How do you get a grip on a surface where long, positively charged side chains lie beside greasy ones and stretches of exposed backbone? Each calls for different chemistry, and a binder has little room to supply it. That is the problem posed by this site on the protein component of ribonuclease P from Pseudomonadota.

Here is the target: MPGPAADAQTGHRPQGFPIRLRLTRAADFEAVFKQGRRSADRLFTVLYRPSGFEHSRLGMTTSAKRLRTAVARNRVRRQVRESFRQGGIRDLGLDIVVLVRETAATATNADIRSSLAGHWRRLQRDMLPQS

And here is our starting binder, a nanobody: DVQLVESGGGLVQPGGSLRLSCAYSGSITNFDFLDWYRQAPGKERELVAGIAMVDSPYADSTNYADSVKGRFTISRDSAKNTVYLQMNSLKPEDTAVYYCNAMYVYGIKLYEYWGQGTQVTVSS

Here is the predicted structure of the unmutated complex.
């Protein structure tokens, strides 16, 4: 099972991504993997389940084969964190793990944003009733 | 040294059925996700069906593209290290090369593997 991801995720910490919005404990990752739902496309696989809080939390894993340098990983991680912050899912009360697939290494930032926005809309539709 | 080998493709009439197999072997066999993708000529590769190998409170961890729901069934035989795609009520638009994809997560790293593909042709 994935170990603690927090230190790898925080090696390039953006100032507006506080620790309470980060999924850091191995047990919490395991719960998402074992009990979560899945949204997948070519660039990302997104796993999610209710967090038990009013806010959502974000964890990530990245392709070992194609995202081997810190620079490459940090570009994609920054896009994922920015999309999470802006995508209308922070207050859905979800624990979310994003698996960054190998094709994301060569995708444009626009393609990454478009893919993640699609995932966030699916999570919204799936987990919350709309009035 | 991970290998995924697809088989079971072929030519079939509309309304027919095929069962695809993906046999996996090598240094990793305890994958977290095993998926089928397809790519039709001139189109991008798209997810068809997938299995998450982790226990879940949801529908035994399967996922399908809307275009194949009710017609295709993904399954696995862990004793044989094989995942299957049962394809029923086939349509000309299902014509594509079908690829097996496996994903393994270890810590913060994601490992992915692809098969070579098997052709499915649905033609009257």
């Amino acid at each position: 099972m994935p170990g603690p991801a927090a230190d790898a995720q925080t090696g390039h910490r953006p100032q507006g991504f506080p620790i309470r919005l980060r999924l850091t404990r191995a047990a919490d990752f395991e719960a998402v993997f074992k009990q979560g739902r899945r949204s997948a496309d070519r660039l990302f696989t997104v796993l999610y389940r209710p967090s038990g809080f009013e806010h959502s939390r974000l964890g990530m894993t990245t392709s070992a084969k194609r995202l081997r340098t810190a620079v490459a990983r940090n570009r994609v991680r920054r896009q994922v964190r920015e999309s999470f912050r802006q995508g209308g899912i922070r207050d859905l009360g979800l624990d979310i793990v994003v698996l960054v697939r190998e094709t994301a290494a060569t995708a444009t930032n626009a393609d990454i944003r478009s893919s993640l926005a699609g995932h966030w809309r699916r999570l919204q539709r799936d987990m919350l009733p709309q009035s | 040294d991970v290998q995924l080998v697809e088989s079971g493709g072929g030519l079939v009439q509309p309304g027919g059925s095929l069962r695809l197999s993906c046999a996996y072997s090598g240094s990793i066999t305890n994958f977290d996700f095993l998926d089928w993708y397809r790519q039709a000529p001139g189109k991008e590769r798209e997810l068809v069906a997938g299995i998450a190998m982790v226990d879940s409170p949801y529908a035994d961890s399967t996922n399908y593209a809307d275009s194949v729901k009710g017609r295709f069934t993904i399954s696995r035989d862990s004793a044989k290290n094989t995942v299957y795609l049962q394809m029923n009520s086939l349509k000309p638009e299902d014509t594509a090369v079908y690829y097996c994809n496996a994903m393994y997560v270890y810590g913060i790293k994601l490992y992915e593997y692809w098969g070579q593909g098997t052709q499915v042709t649905v033609s009257s």

Every structure and binding effect we discuss is computed, not measured. Residues are numbered sequentially along each chain, not by an antibody scheme.

At the outset, the binder's CDR1 loop sets Phe33 against target Arg38, Leu47 and Leu99, while its Asp35 forms a salt bridge with that arginine. CDR2 rests on target Lys34 and Gln35. CDR3 pairs backbone to backbone with target Thr62 and Ala64, and its Glu112 meets the charge of target Arg101.

## Mutant 1: Tyr58Leu

We begin in CDR2 with Tyr58Leu, and predicted binding is essentially unchanged. The tyrosine lies against target Gln35, whereas leucine finds no lasting partner, which suggests that this contact is worth little here. We keep the starting design.

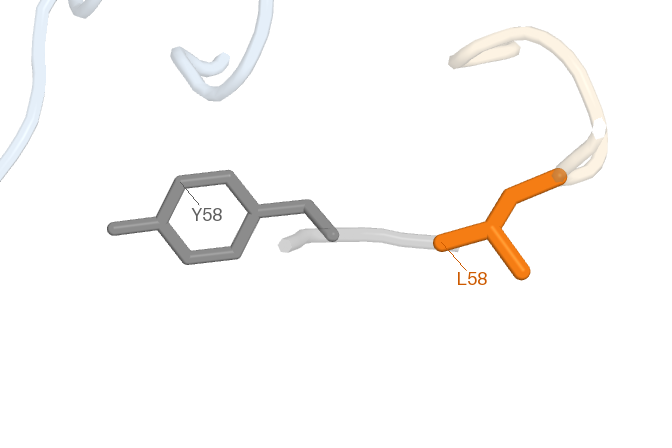
Tyr58Leu, with the old binder overlaid on the new pose; close-ups show old side chains in gray, new ones in orange and target residues in blue, though none is near enough here. Only one of the repeated predictions is pictured each time, with dashes for its possible hydrogen bonds; the discussion ignores those that don't recur across predictions.

## Mutant 2: Tyr58Ala and Leu110Ile

Pair Tyr58Ala with Leu110Ile in CDR3, and the modelled interaction gets weaker. Alanine gives up target Gln35. Isoleucine preserves the backbone hydrogen bonds and still touches target Leu99, but trades Arg101 for Thr61 and Thr62. Since losing the Gln35 contact costs little in the previous mutant, we might suspect isoleucine's branching close to the backbone, although the pair cannot settle that.

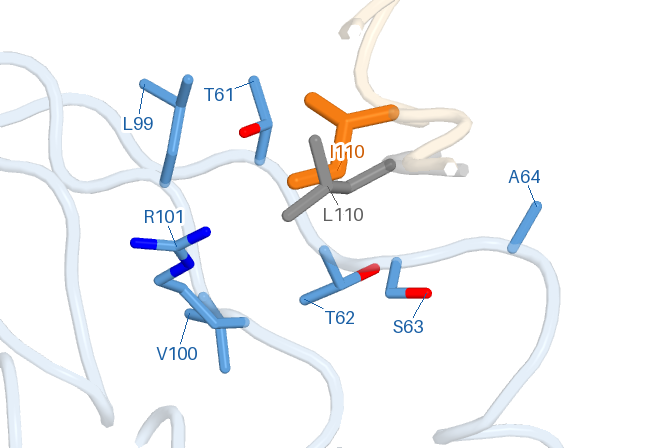
Leu110Ile among target Thr61 to Ala64 and Leu99 to Arg101.

## Mutant 3: Ser56Asn

With Ser56Asn alone, predicted binding is improved. This CDR2 serine has no stable contact, but asparagine hydrogen-bonds to the backbone of target Lys34, Gln35 and Gly36. Its longer side chain, ending in an amide that can both donate and accept, plausibly spans a gap that serine cannot. Binder Ala59 also settles against target Arg37. We carry Asn56 forward.

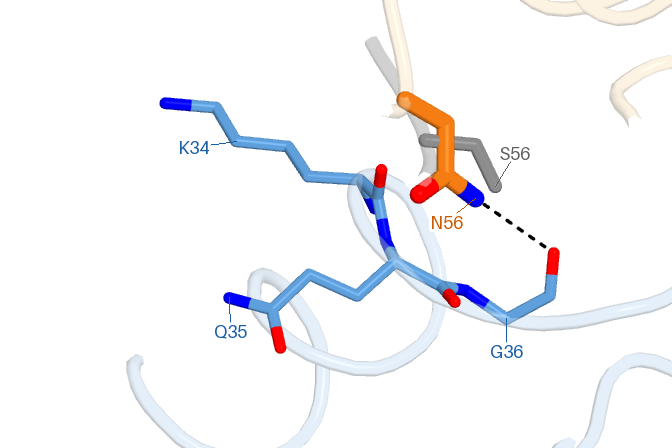
Ser56Asn beside target Lys34, Gln35 and Gly36.

## Mutant 4: Tyr106Gly and Leu110Tyr

In CDR3, the combination of Tyr106Gly and Leu110Tyr is predicted to be advantageous. Position 106 has no persistent partner before or after. Tyr110 retains leucine's backbone pairing, spreads onto target Thr61, Thr62, Ser63 and Val100, and adds hydrogen bonds to the backbone of Val100 and Arg101. A broad ring with a polar tip seems well suited here, though glycine may also help by freeing the loop. Both changes join the best design so far.

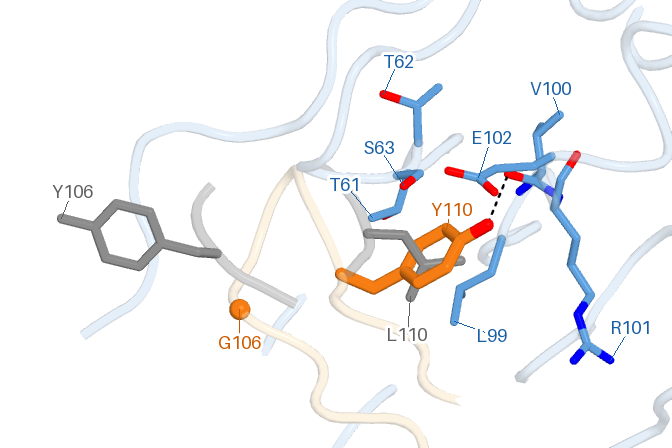
Tyr106Gly and Leu110Tyr, with target Thr61 to Ser63 and Leu99 to Glu102.

## Mutant 5: Asn101Tyr and Lys109Gln

Next come Asn101Tyr and Lys109Gln, also in CDR3, and predicted binding is sharply reduced. Binder Asn101 hydrogen-bonds to target Arg101, which the tyrosine only grazes. Gln109 keeps lysine's contact with target Ala64 and removes a positive charge near target Arg66, which ought to be harmless. The likelier trouble is a bulky ring replacing a compact polar partner, but neither change is tested alone.

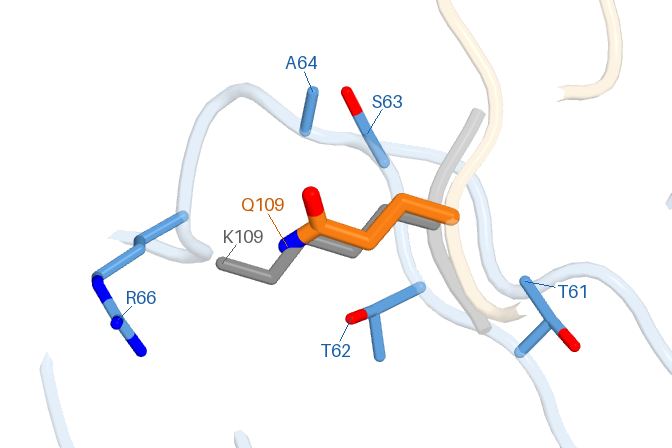
Lys109Gln near target Thr61 to Ala64 and Arg66.

## Mutant 6: Ala52Asn and Val105Leu

When Ala52Asn in CDR2 accompanies Val105Leu in CDR3, the modelled interaction gets stronger. Asn52 just reaches target Arg38, and Leu105, like valine, sits against target Phe33. The clearer difference is nearby: binder Ile108 gains target Ala26 and Phe29 and a backbone hydrogen bond to Thr61, while binder Tyr110 loses its backbone pairing with target Thr62. Perhaps the loop resettles against the hydrophobic face of the target's helix. We cannot divide the credit, and both changes stay.

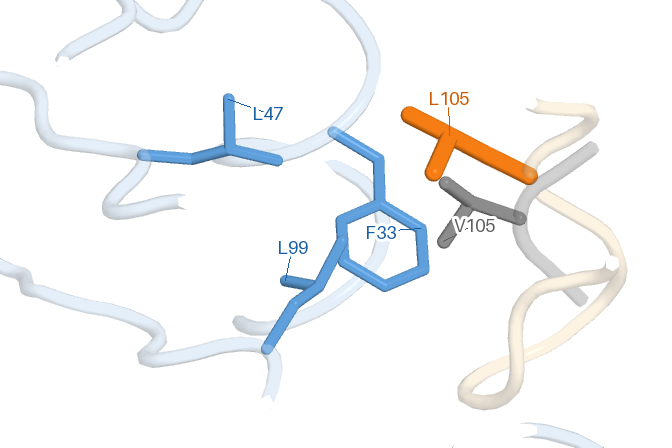
Val105Leu with target Phe33, Leu47 and Leu99.

## Mutant 7: Gly50Tyr and Asn56Ala

The CDR2 pair Gly50Tyr and Asn56Ala is predicted to be severely damaging. Tyr50 lies against target Arg38 and hydrogen-bonds to its backbone, where glycine hardly makes contact. Ala56, however, loses the asparagine's hold on target Gln35 and Gly36. That fits the earlier benefit of Asn56, although putting a large ring in glycine's place may carry its own cost.

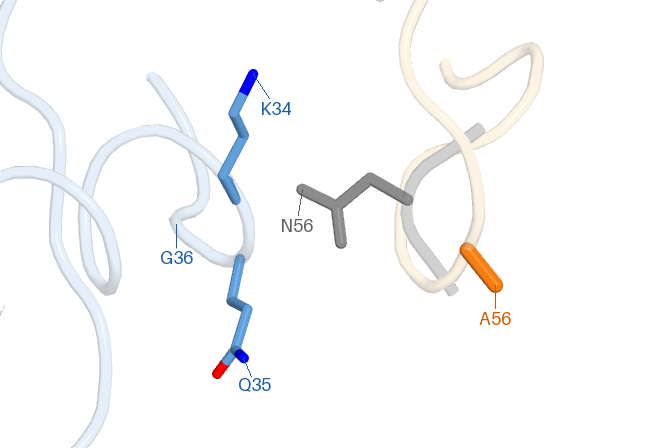
Asn56Ala beside target Lys34, Gln35 and Gly36.

## Mutant 8: Leu105Phe and Ile108Thr

Back in CDR3, Leu105Phe and Ile108Thr leave predicted binding about the same. Phenylalanine extends beyond target Phe33 to Leu47 and Leu99, and threonine preserves isoleucine's contacts. Touching more of the target, then, need not mean a better prediction. The best design so far stands.

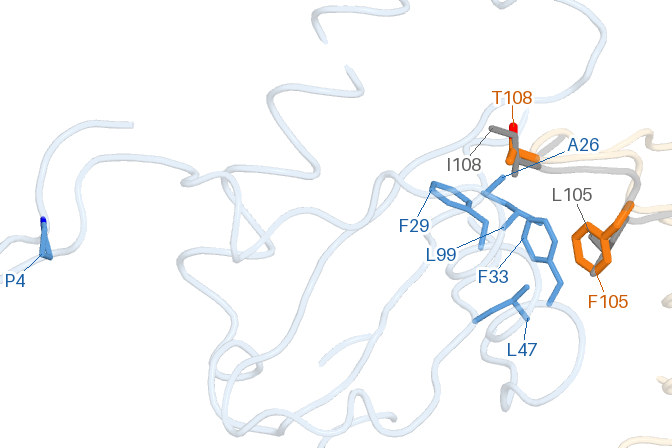
Leu105Phe and Ile108Thr amid target Ala26, Phe29, Phe33, Leu47 and Leu99.

## Mutant 9: Gly107Ser

Between those positions, Gly107Ser is predicted to be tolerated, without gain. Glycine skims target Phe33, and serine has no regular partner. Binder Ile108 loses target Ala26 and Phe29 while binder Tyr110 regains backbone pairing with target Thr62, so losses and gains may cancel. Glycine stays.

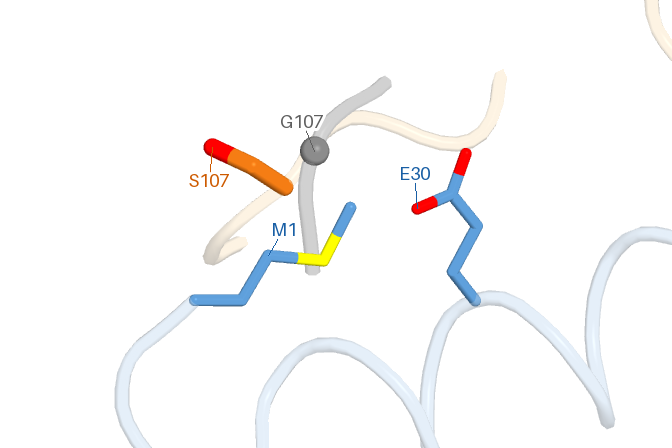
Gly107Ser with target Met1 and Glu30.

## Mutant 10: Asp55Glu and Lys109Arg

Asp55Glu and Lys109Arg each conserve charge, and the modelled interaction holds roughly steady. Neither acid at CDR2 position 55 engages the target consistently. In CDR3, arginine keeps lysine's hydrogen bond to target Thr62 but no longer leans on Ala64. We adopt neither change.

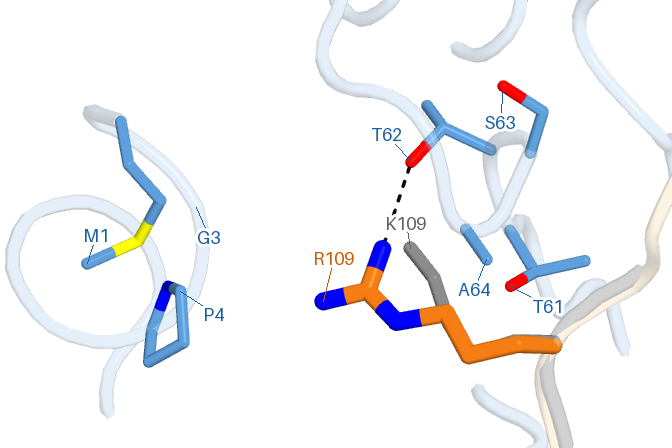
Lys109Arg near target Met1, Gly3, Pro4 and Thr61 to Ala64.

## Mutant 11: Asp35Thr and Asn52Gln

With Asp35Thr in CDR1 and Asn52Gln in CDR2, predicted binding is greatly reduced. The mutant cannot be placed reliably on the target, so we have only the old contacts to reason from. Threonine cannot replace aspartate's salt bridge to target Arg38, while Asn52 has little contact to lose. The missing charge is the natural suspect, though glutamine may contribute.

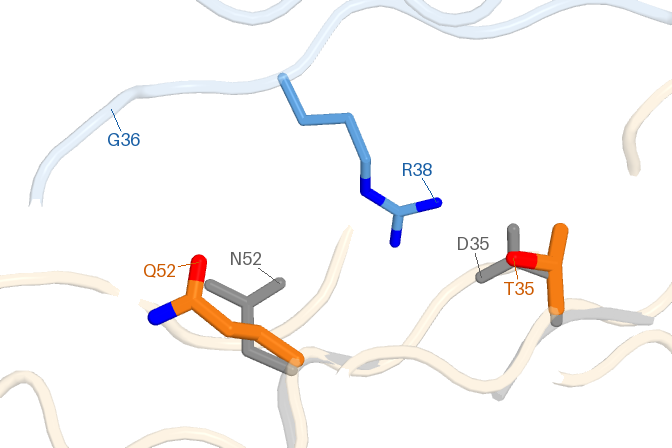
Asp35Thr and Asn52Gln overlaid on the earlier design's pose, with target Gly36 and Arg38.

## Mutant 12: Gly50Ala and Ile108Tyr

Together, Gly50Ala and Ile108Tyr are predicted to be about neutral. Alanine, like glycine, only brushes target Arg38. Tyrosine meets target Ala26 and Phe29 and keeps the backbone hydrogen bond to Thr61, just as isoleucine and threonine do, so position 108 appears permissive. The best design so far is retained.

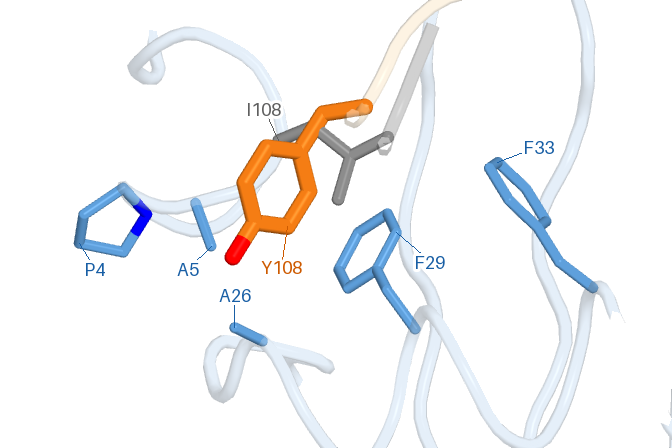
Ile108Tyr with target Pro4, Ala5, Ala26, Phe29 and Phe33.

## Mutant 13: Tyr110Val

Tyr110Val, on its own, makes the modelled interaction weaker. Valine still pairs with the backbone of target Ala64 and touches Leu99, but loses Thr62, Ser63 and the hydrogen bond to Val100. Binder Met103 and Ile108 lose hydrophobic contacts too. Here the tyrosine's value is isolated, and we can infer that it both fills this space and supports the surrounding loop.

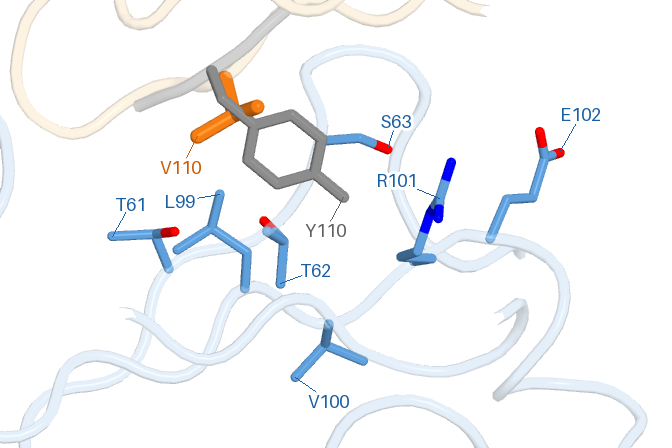
Tyr110Val among target Thr61 to Ser63 and Leu99 to Glu102.

## Mutant 14: Ile51Leu and Tyr110Trp

Combine Ile51Leu with Tyr110Trp, and predicted binding is practically unchanged. Either residue at CDR2 position 51 has only a glancing contact with target Arg38. Tryptophan covers tyrosine's patch and more, hydrogen-bonding to the backbone of target Thr62 instead of Val100. Another large aromatic apparently serves, but we stay with isoleucine and tyrosine.

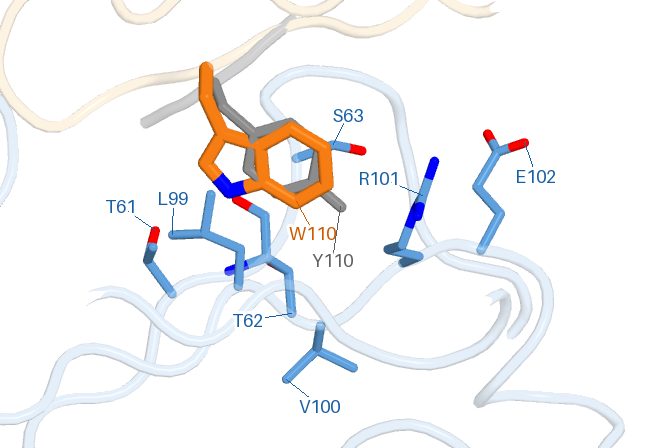
Tyr110Trp among target Thr61 to Ser63 and Leu99 to Glu102.

## Mutant 15: Phe33Glu and Tyr58Gln

Take Phe33Glu in CDR1 with Tyr58Gln in CDR2, and the modelled interaction gets far weaker. No trustworthy arrangement of the complex emerges. Beforehand, binder Phe33 covers target Arg38 and Leu47, and binder Tyr58 touches target Gln35 and makes a backbone hydrogen bond to Arg37. Glutamate might look attractive near an arginine, but it would also put a charge against leucine. That is a plausible cause, though we cannot separate it from the change at 58.

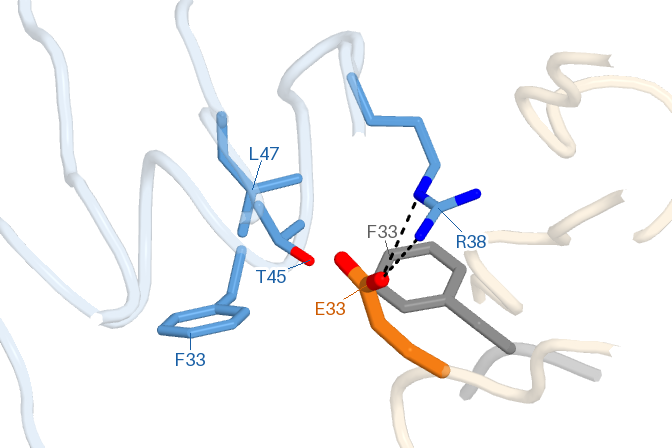
Binder Phe33Glu with target Phe33, Arg38, Thr45 and Leu47.

## What the target asks of a binder

The best design overall is mutant 6, which carries Ala52Asn, Ser56Asn, Val105Leu, Tyr106Gly and Leu110Tyr. Its predicted binding is greatly improved over the start, and its interface is modelled with confidence.

Its sequence is: DVQLVESGGGLVQPGGSLRLSCAYSGSITNFDFLDWYRQAPGKERELVAGINMVDNPYADSTNYADSVKGRFTISRDSAKNTVYLQMNSLKPEDTAVYYCNAMYLGGIKYYEYWGQGTQVTVSS

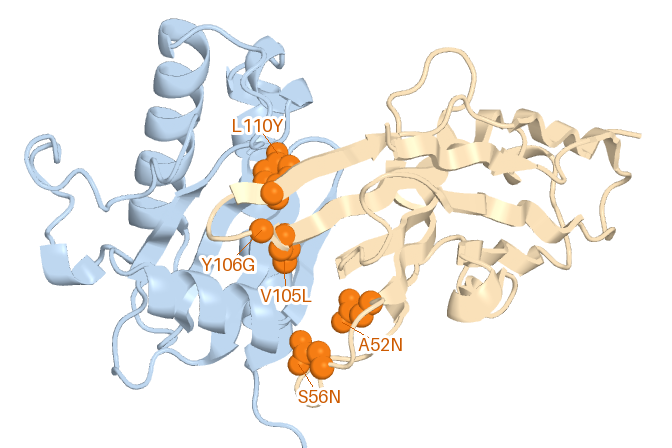
The whole final complex, with the target in pale blue, the binder in pale orange and side chains that differ from the start as orange spheres.

The predictions most clearly favor side chains that reach the target's exposed backbone: asparagine at binder position 56, beside target Gln35 and Gly36, and a large aromatic that can hydrogen-bond at 110, between target Thr62 and Val100. On the less direct evidence of paired changes, they favor binder Asp35 and Phe33 around target Arg38, a compact polar residue at binder 101 facing target Arg101, and leucine or phenylalanine at 105 against target Phe33.

They leave room for variety at binder position 108, and for conservative changes at 51, 55, 107 and 109. They argue against a small, branched residue at 110 and, more tentatively, against losing the acid at 35 or the amide at 56, putting a charge at 33, or adding a bulky ring at 50 or 101.